Target, a DUF2624 domain-containing protein from Peribacillus: MKFYEMMVNQKINNIKRDELLKIGRQYGVILSPEHAEKIASILNGKNINIFDPQQRQQVIQNIAAIAGKKTALQIESIFNKLT

Starting nanobody: QVQLQESGGGLVQAGGSLRLSCTTSGRNFIVPRMSWFRQAPGEEREFVGAIKSPEDRTDYADSVKGRFTISRDNAKNTFYLQMNSLKTEDTAVYYCAALVLFLDGDDWLEEYWGQGTQVTVSS

Backbone model:
Amino acid sequence: MKFYEMMVNQKINNIKRDELLKIGRQYGVILSPEHAEKIASILNGKNINIFDPQQRQQVIQNIAAIAGKKTALQIESIFNKLT
Amino acid sequence: QVQLQESGGGLVQAGGSLRLSCTTSGRNFIVPRMSWFRQAPGEEREFVGAIKSPEDRTDYADSVKGRFTISRDNAKNTFYLQMNSLKTEDTAVYYCAALVLFLDGDDWLEEYWGQGTQVTVSS
Repeated sequence: MKFYEMMVNQKINNIKRDELLKIGRQYGVILSPEHAEKIASILNGKNINIFDPQQRQQVIQNIAAIAGKKTALQIESIFNKLT
Repeated sequence: QVQLQESGGGLVQAGGSLRLSCTTSGRNFIVPRMSWFRQAPGEEREFVGAIKSPEDRTDYADSVKGRFTISRDNAKNTFYLQMNSLKTEDTAVYYCAALVLFLDGDDWLEEYWGQGTQVTVSS
């Protein structure tokens, strides 16, 4: 795994609620603090590799379940910019 | 914090060429994606193209495919938009927009925009 990919995965797997809220506002993804907390819980400590398409899709499905399809697609767009 | 500066705009006749530059400055960052947008008076901002690290994959709007090329020079922290076969409808203010990943700190992912550079294509 390349250094860039490890760094991105590390940031994603350690993401905090407040970081999610800030990134969301920047990209027009309006998250409640409750949704941001739950999404961070999906991501945090899970050893997710967003460069693996199957793992990326599973994460997006999990986000859709708690924050809705529109929010999940917006987050997927951000992941696609990084991958 | 990162700053972007566009340059290279100007007046050119239809059929001509221009090269725009977008120079990044700051510390402890990388740019996974640099995009170019343009905005003509009275119109919404329009995507022109983008380049993604590390493979430098490029993507272009249909209206500019085959005429515009995006590239980068890492030694100069500069991204380029080479515009060939210019048309009057290419007249706009051109902006670069960087997705920036900071190597440290809590605000590790940010988007920055340049101030814009005017391109005018006369018939």

The site is mostly helical. The binder's CDR3 loop lies against hydrophobic target residues, including M7, I23 and L82, bordered by charged K11, E19 and K22. CDR1 meets target Y4, while CDR2 reaches both ends of the target chain. Numbering is sequential along each chain. All structures and binding outcomes here are computed predictions, not measurements.

## Trial 1: Moving charges

Problem: Binder L103 touches target M7, D107 salt-bridges target K22, L109 rests on target I23 and L82, and R33 has no steady partner. What does R33G+L103I+D107F+L109D do?

Solution: Predicted binding is reduced, with no reliable pose. Losing a salt bridge and pushing charge against hydrophobic residues are both plausible costs.

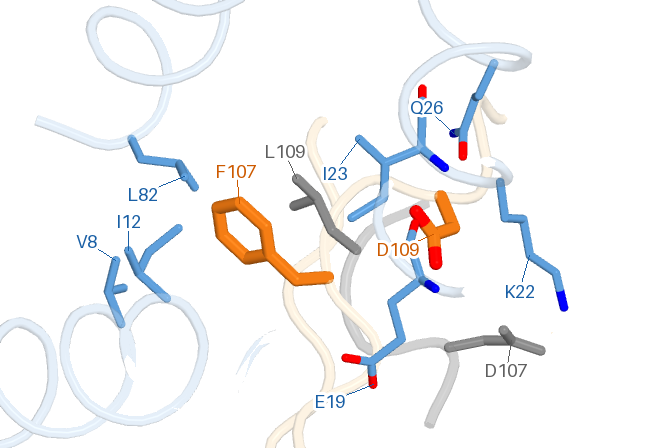
L109D and D107F overlaid on the starting pose near target K22, I23 and L82, with old side chains gray, new ones orange and target residues blue. Throughout, dashed lines are the polar contacts of just the one model drawn; a bond that most other predictions lack is treated as absent in the text.

## Trial 2: The CDR3 tryptophan

Problem: Binder R57 hydrogen-bonds to the target's T83 backbone, and W108 spans target K11, I12, I15 and I23. How does R57S+W108H fare?

Solution: The pair is predicted to be damaging, and its placement is uncertain. Histidine probably covers less hydrophobic surface, while serine may not reach the backbone.

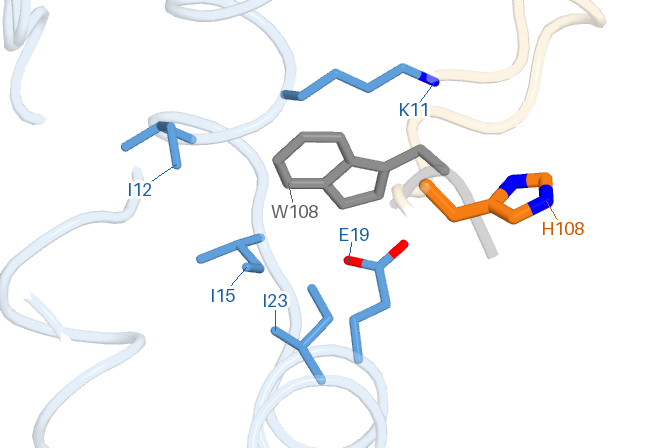
W108H on the starting pose, beside target K11, I12, I15 and I23.

## Trial 3: Aspartate at 103

Problem: Binder R33 lacks a steady contact, while L103 leans on target M7. What follows from R33G+L103D?

Solution: The predicted effect is negative, and no clear pose emerges. A carboxylate likely makes a poor neighbor for methionine, though glycine could also loosen CDR1.

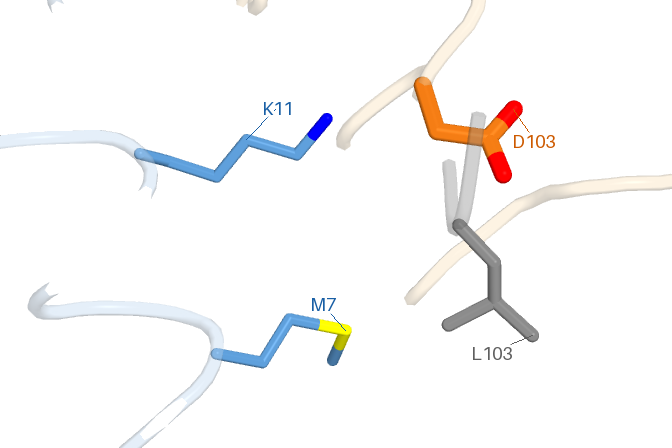
L103D on the starting pose, near target M7 and K11.

## Trial 4: Two amides

Problem: Binder D106 sits near the like-charged target E19, and L109 contacts target I23 and L82. What does D106N+L109Q bring?

Solution: It scores below the current lead, without a dependable pose. Any relief from repulsion may be outweighed by putting polar glutamine on a hydrophobic patch.

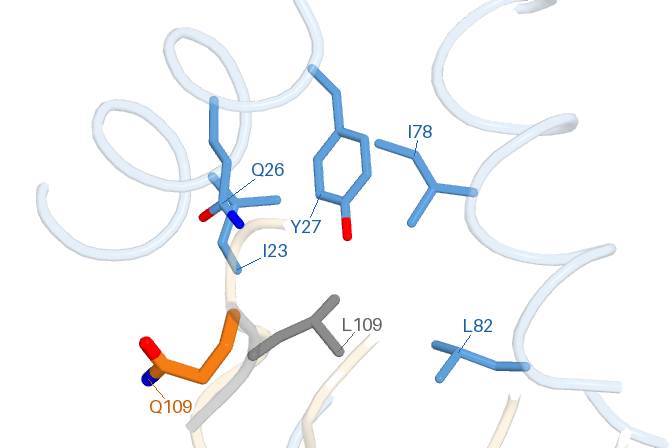
L109Q on the starting pose, facing target I23, Y27 and L82.

## Trial 5: Positions 101 and 109

Problem: Binder L101 only grazes target Y4 and V8, whereas L109 nestles against target I23 and L82. How does L101M+L109N compare?

Solution: It is predicted to be harmful, and the pose is unresolved. Another polar residue at 109 is the likely culprit, though never tested alone.

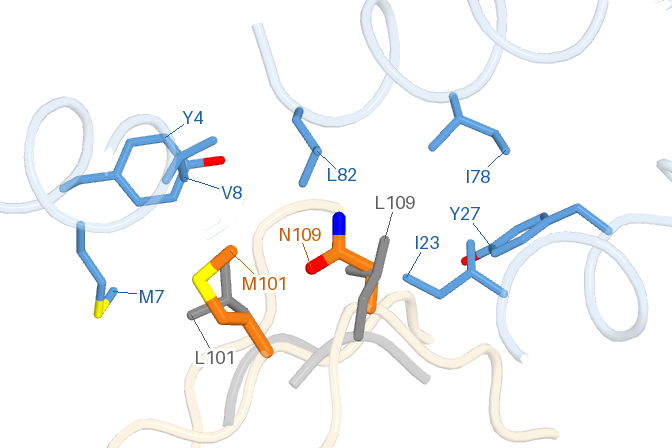
L109N and L101M on the starting pose, with target Y4, V8, I23 and L82.

## Trial 6: A ring and a charge reversal

Problem: Binder P54 in CDR2 has no steady partner, and E110 in CDR3 skims target K22 and Q26. What happens with P54Y+E110K?

Solution: Predicted binding is greatly improved, making this the current lead. Y54 packs against target Y4, and K110 against target Q26. Binder L103 gains a backbone hydrogen bond to target K11, while D107 loses its salt bridge. Added packing may explain the gain, but neither substitution is isolated.

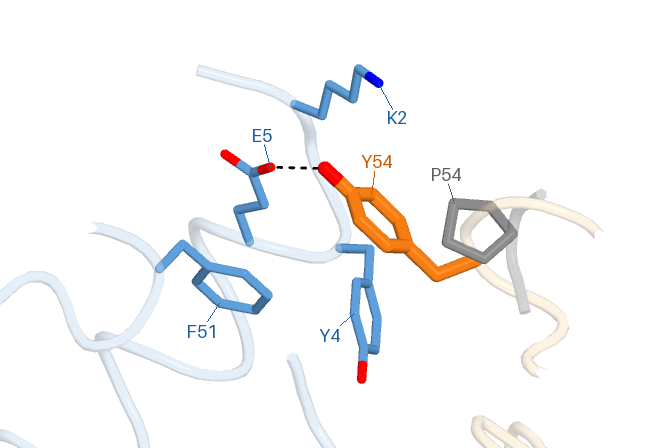
P54Y beside target K2, Y4, E5 and F51.

## Trial 7: Smaller polar residues

Problem: Binder Y54 contacts target Y4, while L103 touches target M7 and hydrogen-bonds through its backbone to target K11. What does Y54D+L103T do?

Solution: The predicted effect is negative. D54 salt-bridges target K2 but approaches the negative target E5. T103 still meets target M7, yet binder positions 102 and 103 lose their backbone bonds to target K11. One salt bridge apparently cannot cover these costs.

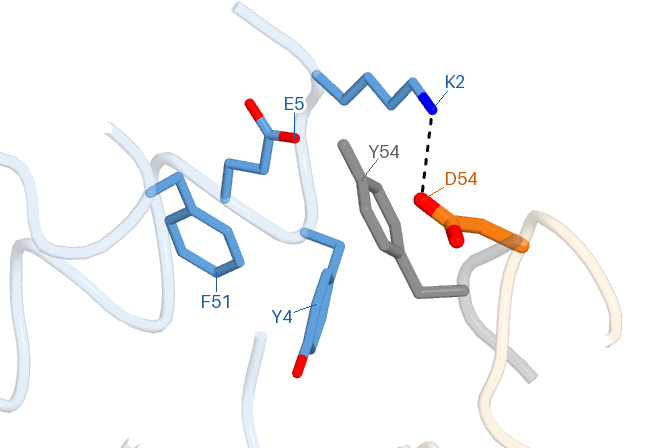
Y54D among target K2, Y4 and E5.

## Trial 8: Positions 33 and 105

Problem: Binder R33 now rests against target K81, and G105 brushes target K11 and E19. Does R33H+G105E matter?

Solution: It is predicted to be tolerated, scoring about level, and the current lead stays. H33 keeps the contact and E105 hardly reaches target K11, suggesting little changes at the interface.

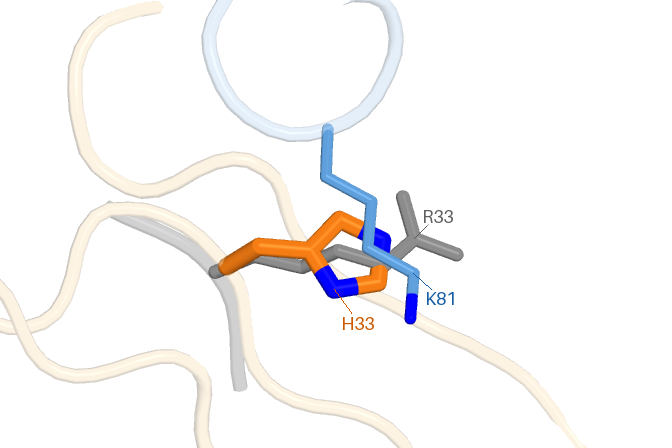
R33H next to target K81.

## Trial 9: Reshuffling aromatics

Problem: Binder Y54, L103 and K110 touch target Y4, M7 and Q26 respectively, and F102 and L103 make backbone bonds to target K11. How does Y54V+F102S+L103F+K110T fare?

Solution: It scores below the current lead. V54 reaches target Y4, F51 and T83, and S102 keeps its backbone bond. F103 packs against target M7 and K11 without that bond, and T110 only grazes target Q26 and Y27. Losses in CDR3 may outweigh the extra packing.

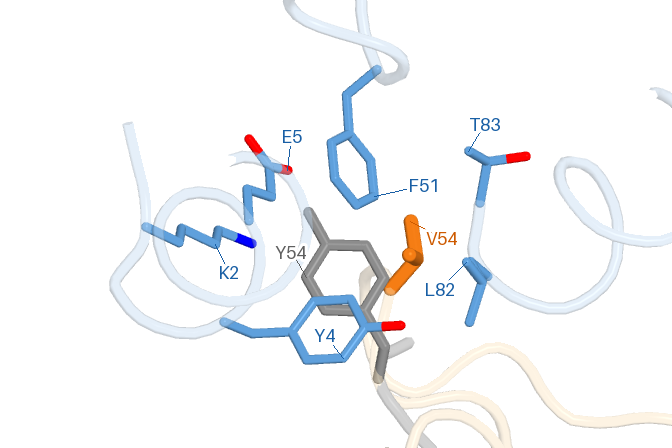
Y54V with target Y4, F51 and T83.

## Trial 10: Two leucines

Problem: Binder L103 engages target M7 and K11, while L109 lies against target I23, Y27 and L82. What comes of L103N+L109A?

Solution: Predicted binding is sharply reduced, with no trustworthy pose. Polar asparagine and short alanine probably weaken two hydrophobic anchors at once.

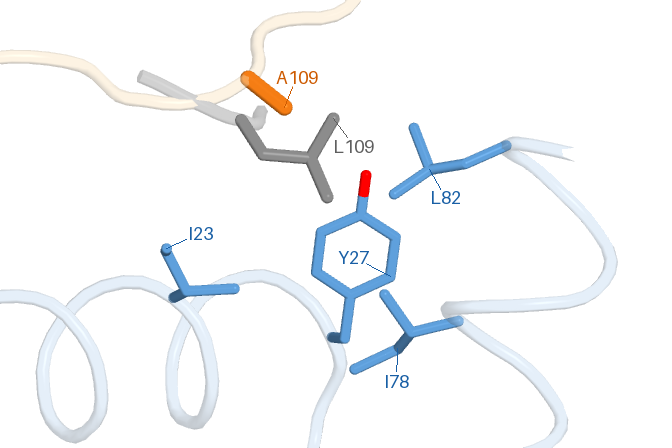
L109A on the current lead's pose, near target I23, Y27 and L82.

## Trial 11: Histidine and methionine

Problem: Binder Y54 sits against target Y4, and D107 against target K22. What does Y54H+D107M change?

Solution: It is predicted to be advantageous and becomes the current lead. H54 contacts target Y4, E5, F51 and T83, hydrogen-bonding to E5 and the T83 backbone. M107 merely brushes target K11, and binder L103 loses its backbone bond. Histidine's wider contacts may be responsible, though packing also shifts elsewhere.

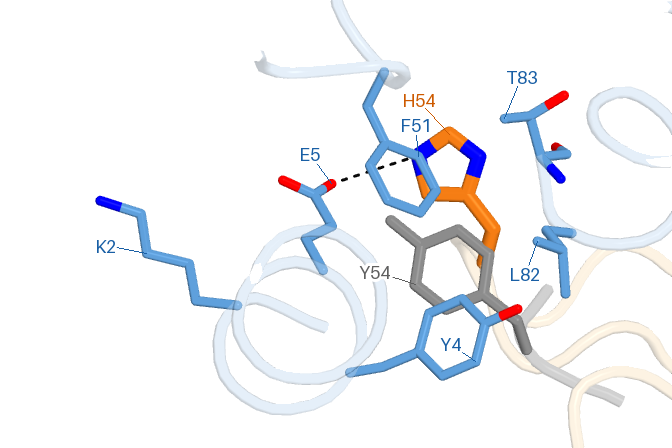
Y54H amid target Y4, E5, F51 and T83.

## Trial 12: All three loops

Problem: Binder P32 touches target Y4 and L82, and K52 bonds to the target's N80 backbone. H54 bonds to target E5 and T83, and M107 skims target K11. What about P32A+K52H+H54V+M107D?

Solution: It scores above the current lead and replaces it. A32 keeps target Y4, H52 meets target K81, and V54 packs against target Y4, F51 and T83. The restored D107 touches target K22 and hydrogen-bonds to target Q26, while binder E55 regains a salt bridge with target K2. Together these seem to repay the lost hydrogen bonds.

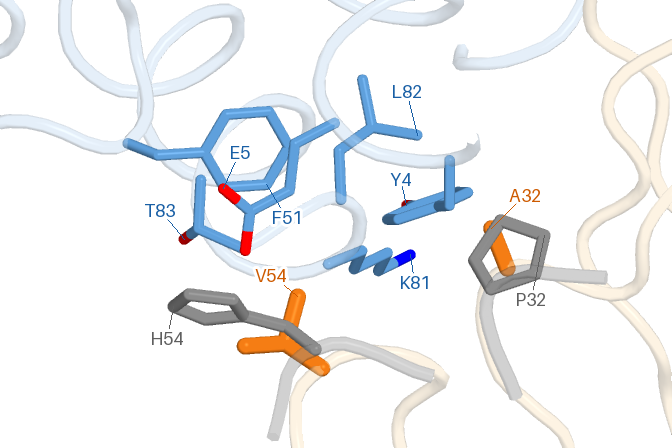
H54V and P32A near target Y4, F51, L82 and T83.

## Trial 13: Around the edges

Problem: Binder I30 contacts target F3 and Y4, and H52 contacts target K81. G105 and D106 graze target K11 and E19 respectively. How does I30W+H52Q+G105E+D106H compare?

Solution: Predicted binding is reduced. W30 adds target M7, Q52 bonds to the target's N80 backbone, and H106 meets target E19, while binder L109 loses target L82. These mostly added contacts do not readily explain the drop.

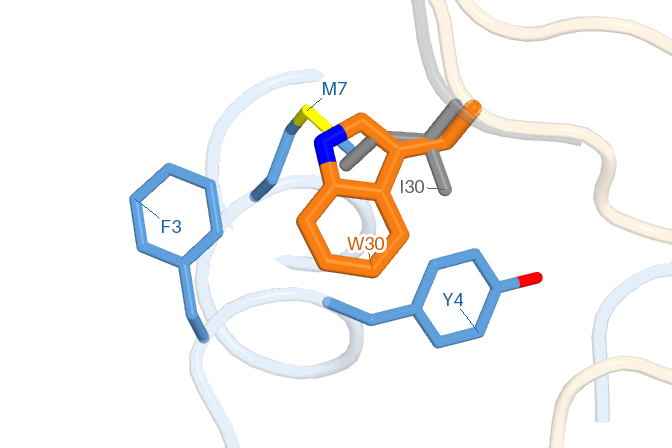
I30W beside target F3, Y4 and M7.

## Trial 14: Glutamine and serine

Problem: Binder A32 touches target Y4, and D107 engages target K22 and Q26. What does A32Q+D107S do?

Solution: It is predicted to be severely damaging, leaving the pose uncertain. Glutamine may crowd a tight spot, while serine removes a negative charge beside the target's lysine.

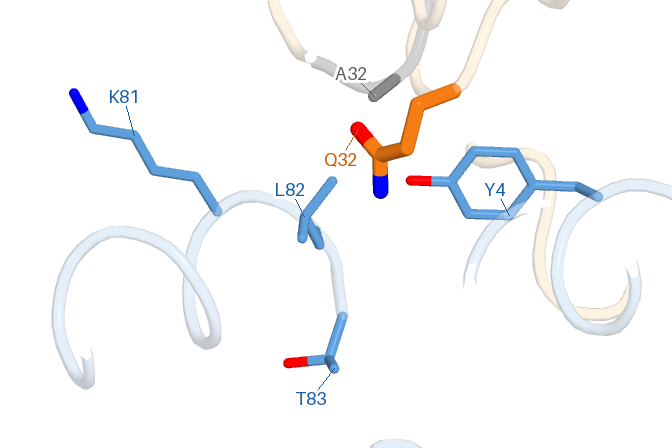
A32Q on the current lead's pose, near target Y4, K81 and L82.

## Trial 15: Larger rings in CDR3

Problem: Binder L103 contacts target M7 and K11, while D106 scarcely reaches target E19. What follows from L103W+D106Y?

Solution: The predicted effect is negative. Y106 packs against target E19 and K22, and W103 keeps target M7 but loses the backbone bond to target K11. Binder E55 also loses its salt bridge, so the added bulk may shift the fit.

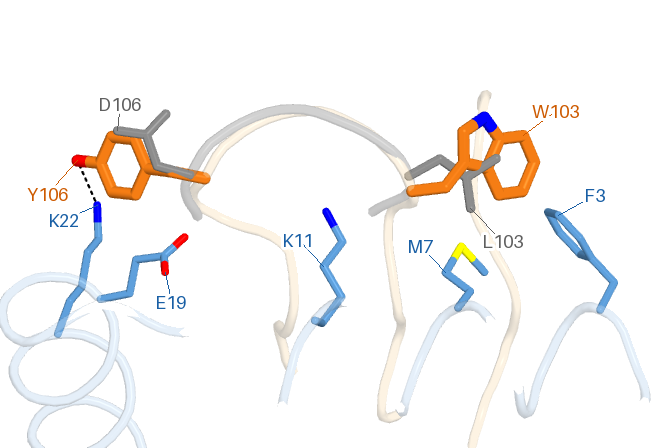
L103W and D106Y with target M7, K11, E19 and K22.

## Trial 16: Isoleucine and tyrosine

Problem: Binder A32 rests on target Y4, and K110 now only brushes target Q26. How does A32I+K110Y fare?

Solution: It scores far below the current lead, with no settled pose. As with glutamine, crowding at 32 is plausible, although tyrosine could contribute.

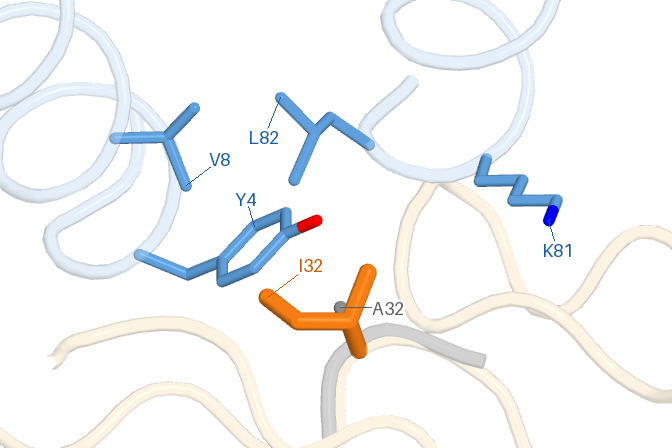
A32I on the current lead's pose, near target Y4, V8 and L82.

## What the target wants

The best design comes from trial 12. It differs from the start by P32A+K52H+P54V+E110K, and its predicted binding is far better.

Final sequence: QVQLQESGGGLVQAGGSLRLSCTTSGRNFIVARMSWFRQAPGEEREFVGAIHSVEDRTDYADSVKGRFTISRDNAKNTFYLQMNSLKTEDTAVYYCAALVLFLDGDDWLKEYWGQGTQVTVSS

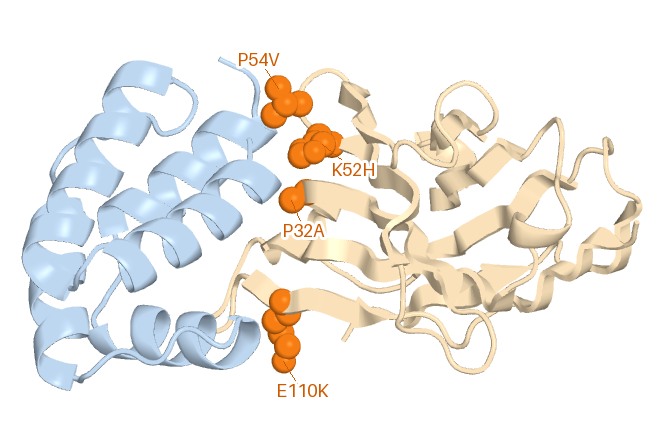
The final complex, with the target pale blue, the binder pale orange and side chains that differ from the start as orange spheres.

The predictions favor a hydrophobic CDR3, with L103 on target M7, W108 on target K11 and I23, and L99 and L109 around target Y27 and L82. Backbone hydrogen bonds from binder 102 and 103 to target K11 accompany this packing, as does D107 beside target K22 and Q26.

Around target Y4, they favor binder I30, a compact residue at 32, and an uncharged one such as valine or histidine at 54 that also reaches target F51 and T83. Binder R33 and H52 rest on target K81, E55 pairs with target K2, and R57 bonds to the target's T83 backbone.

They disfavor polar or very small residues at 109, replacing L103 or W108, aspartate at 54, and bulk at 32. Because substitutions always came in groups, each preference is an inference, and extra contacts alone do not ensure better predicted binding.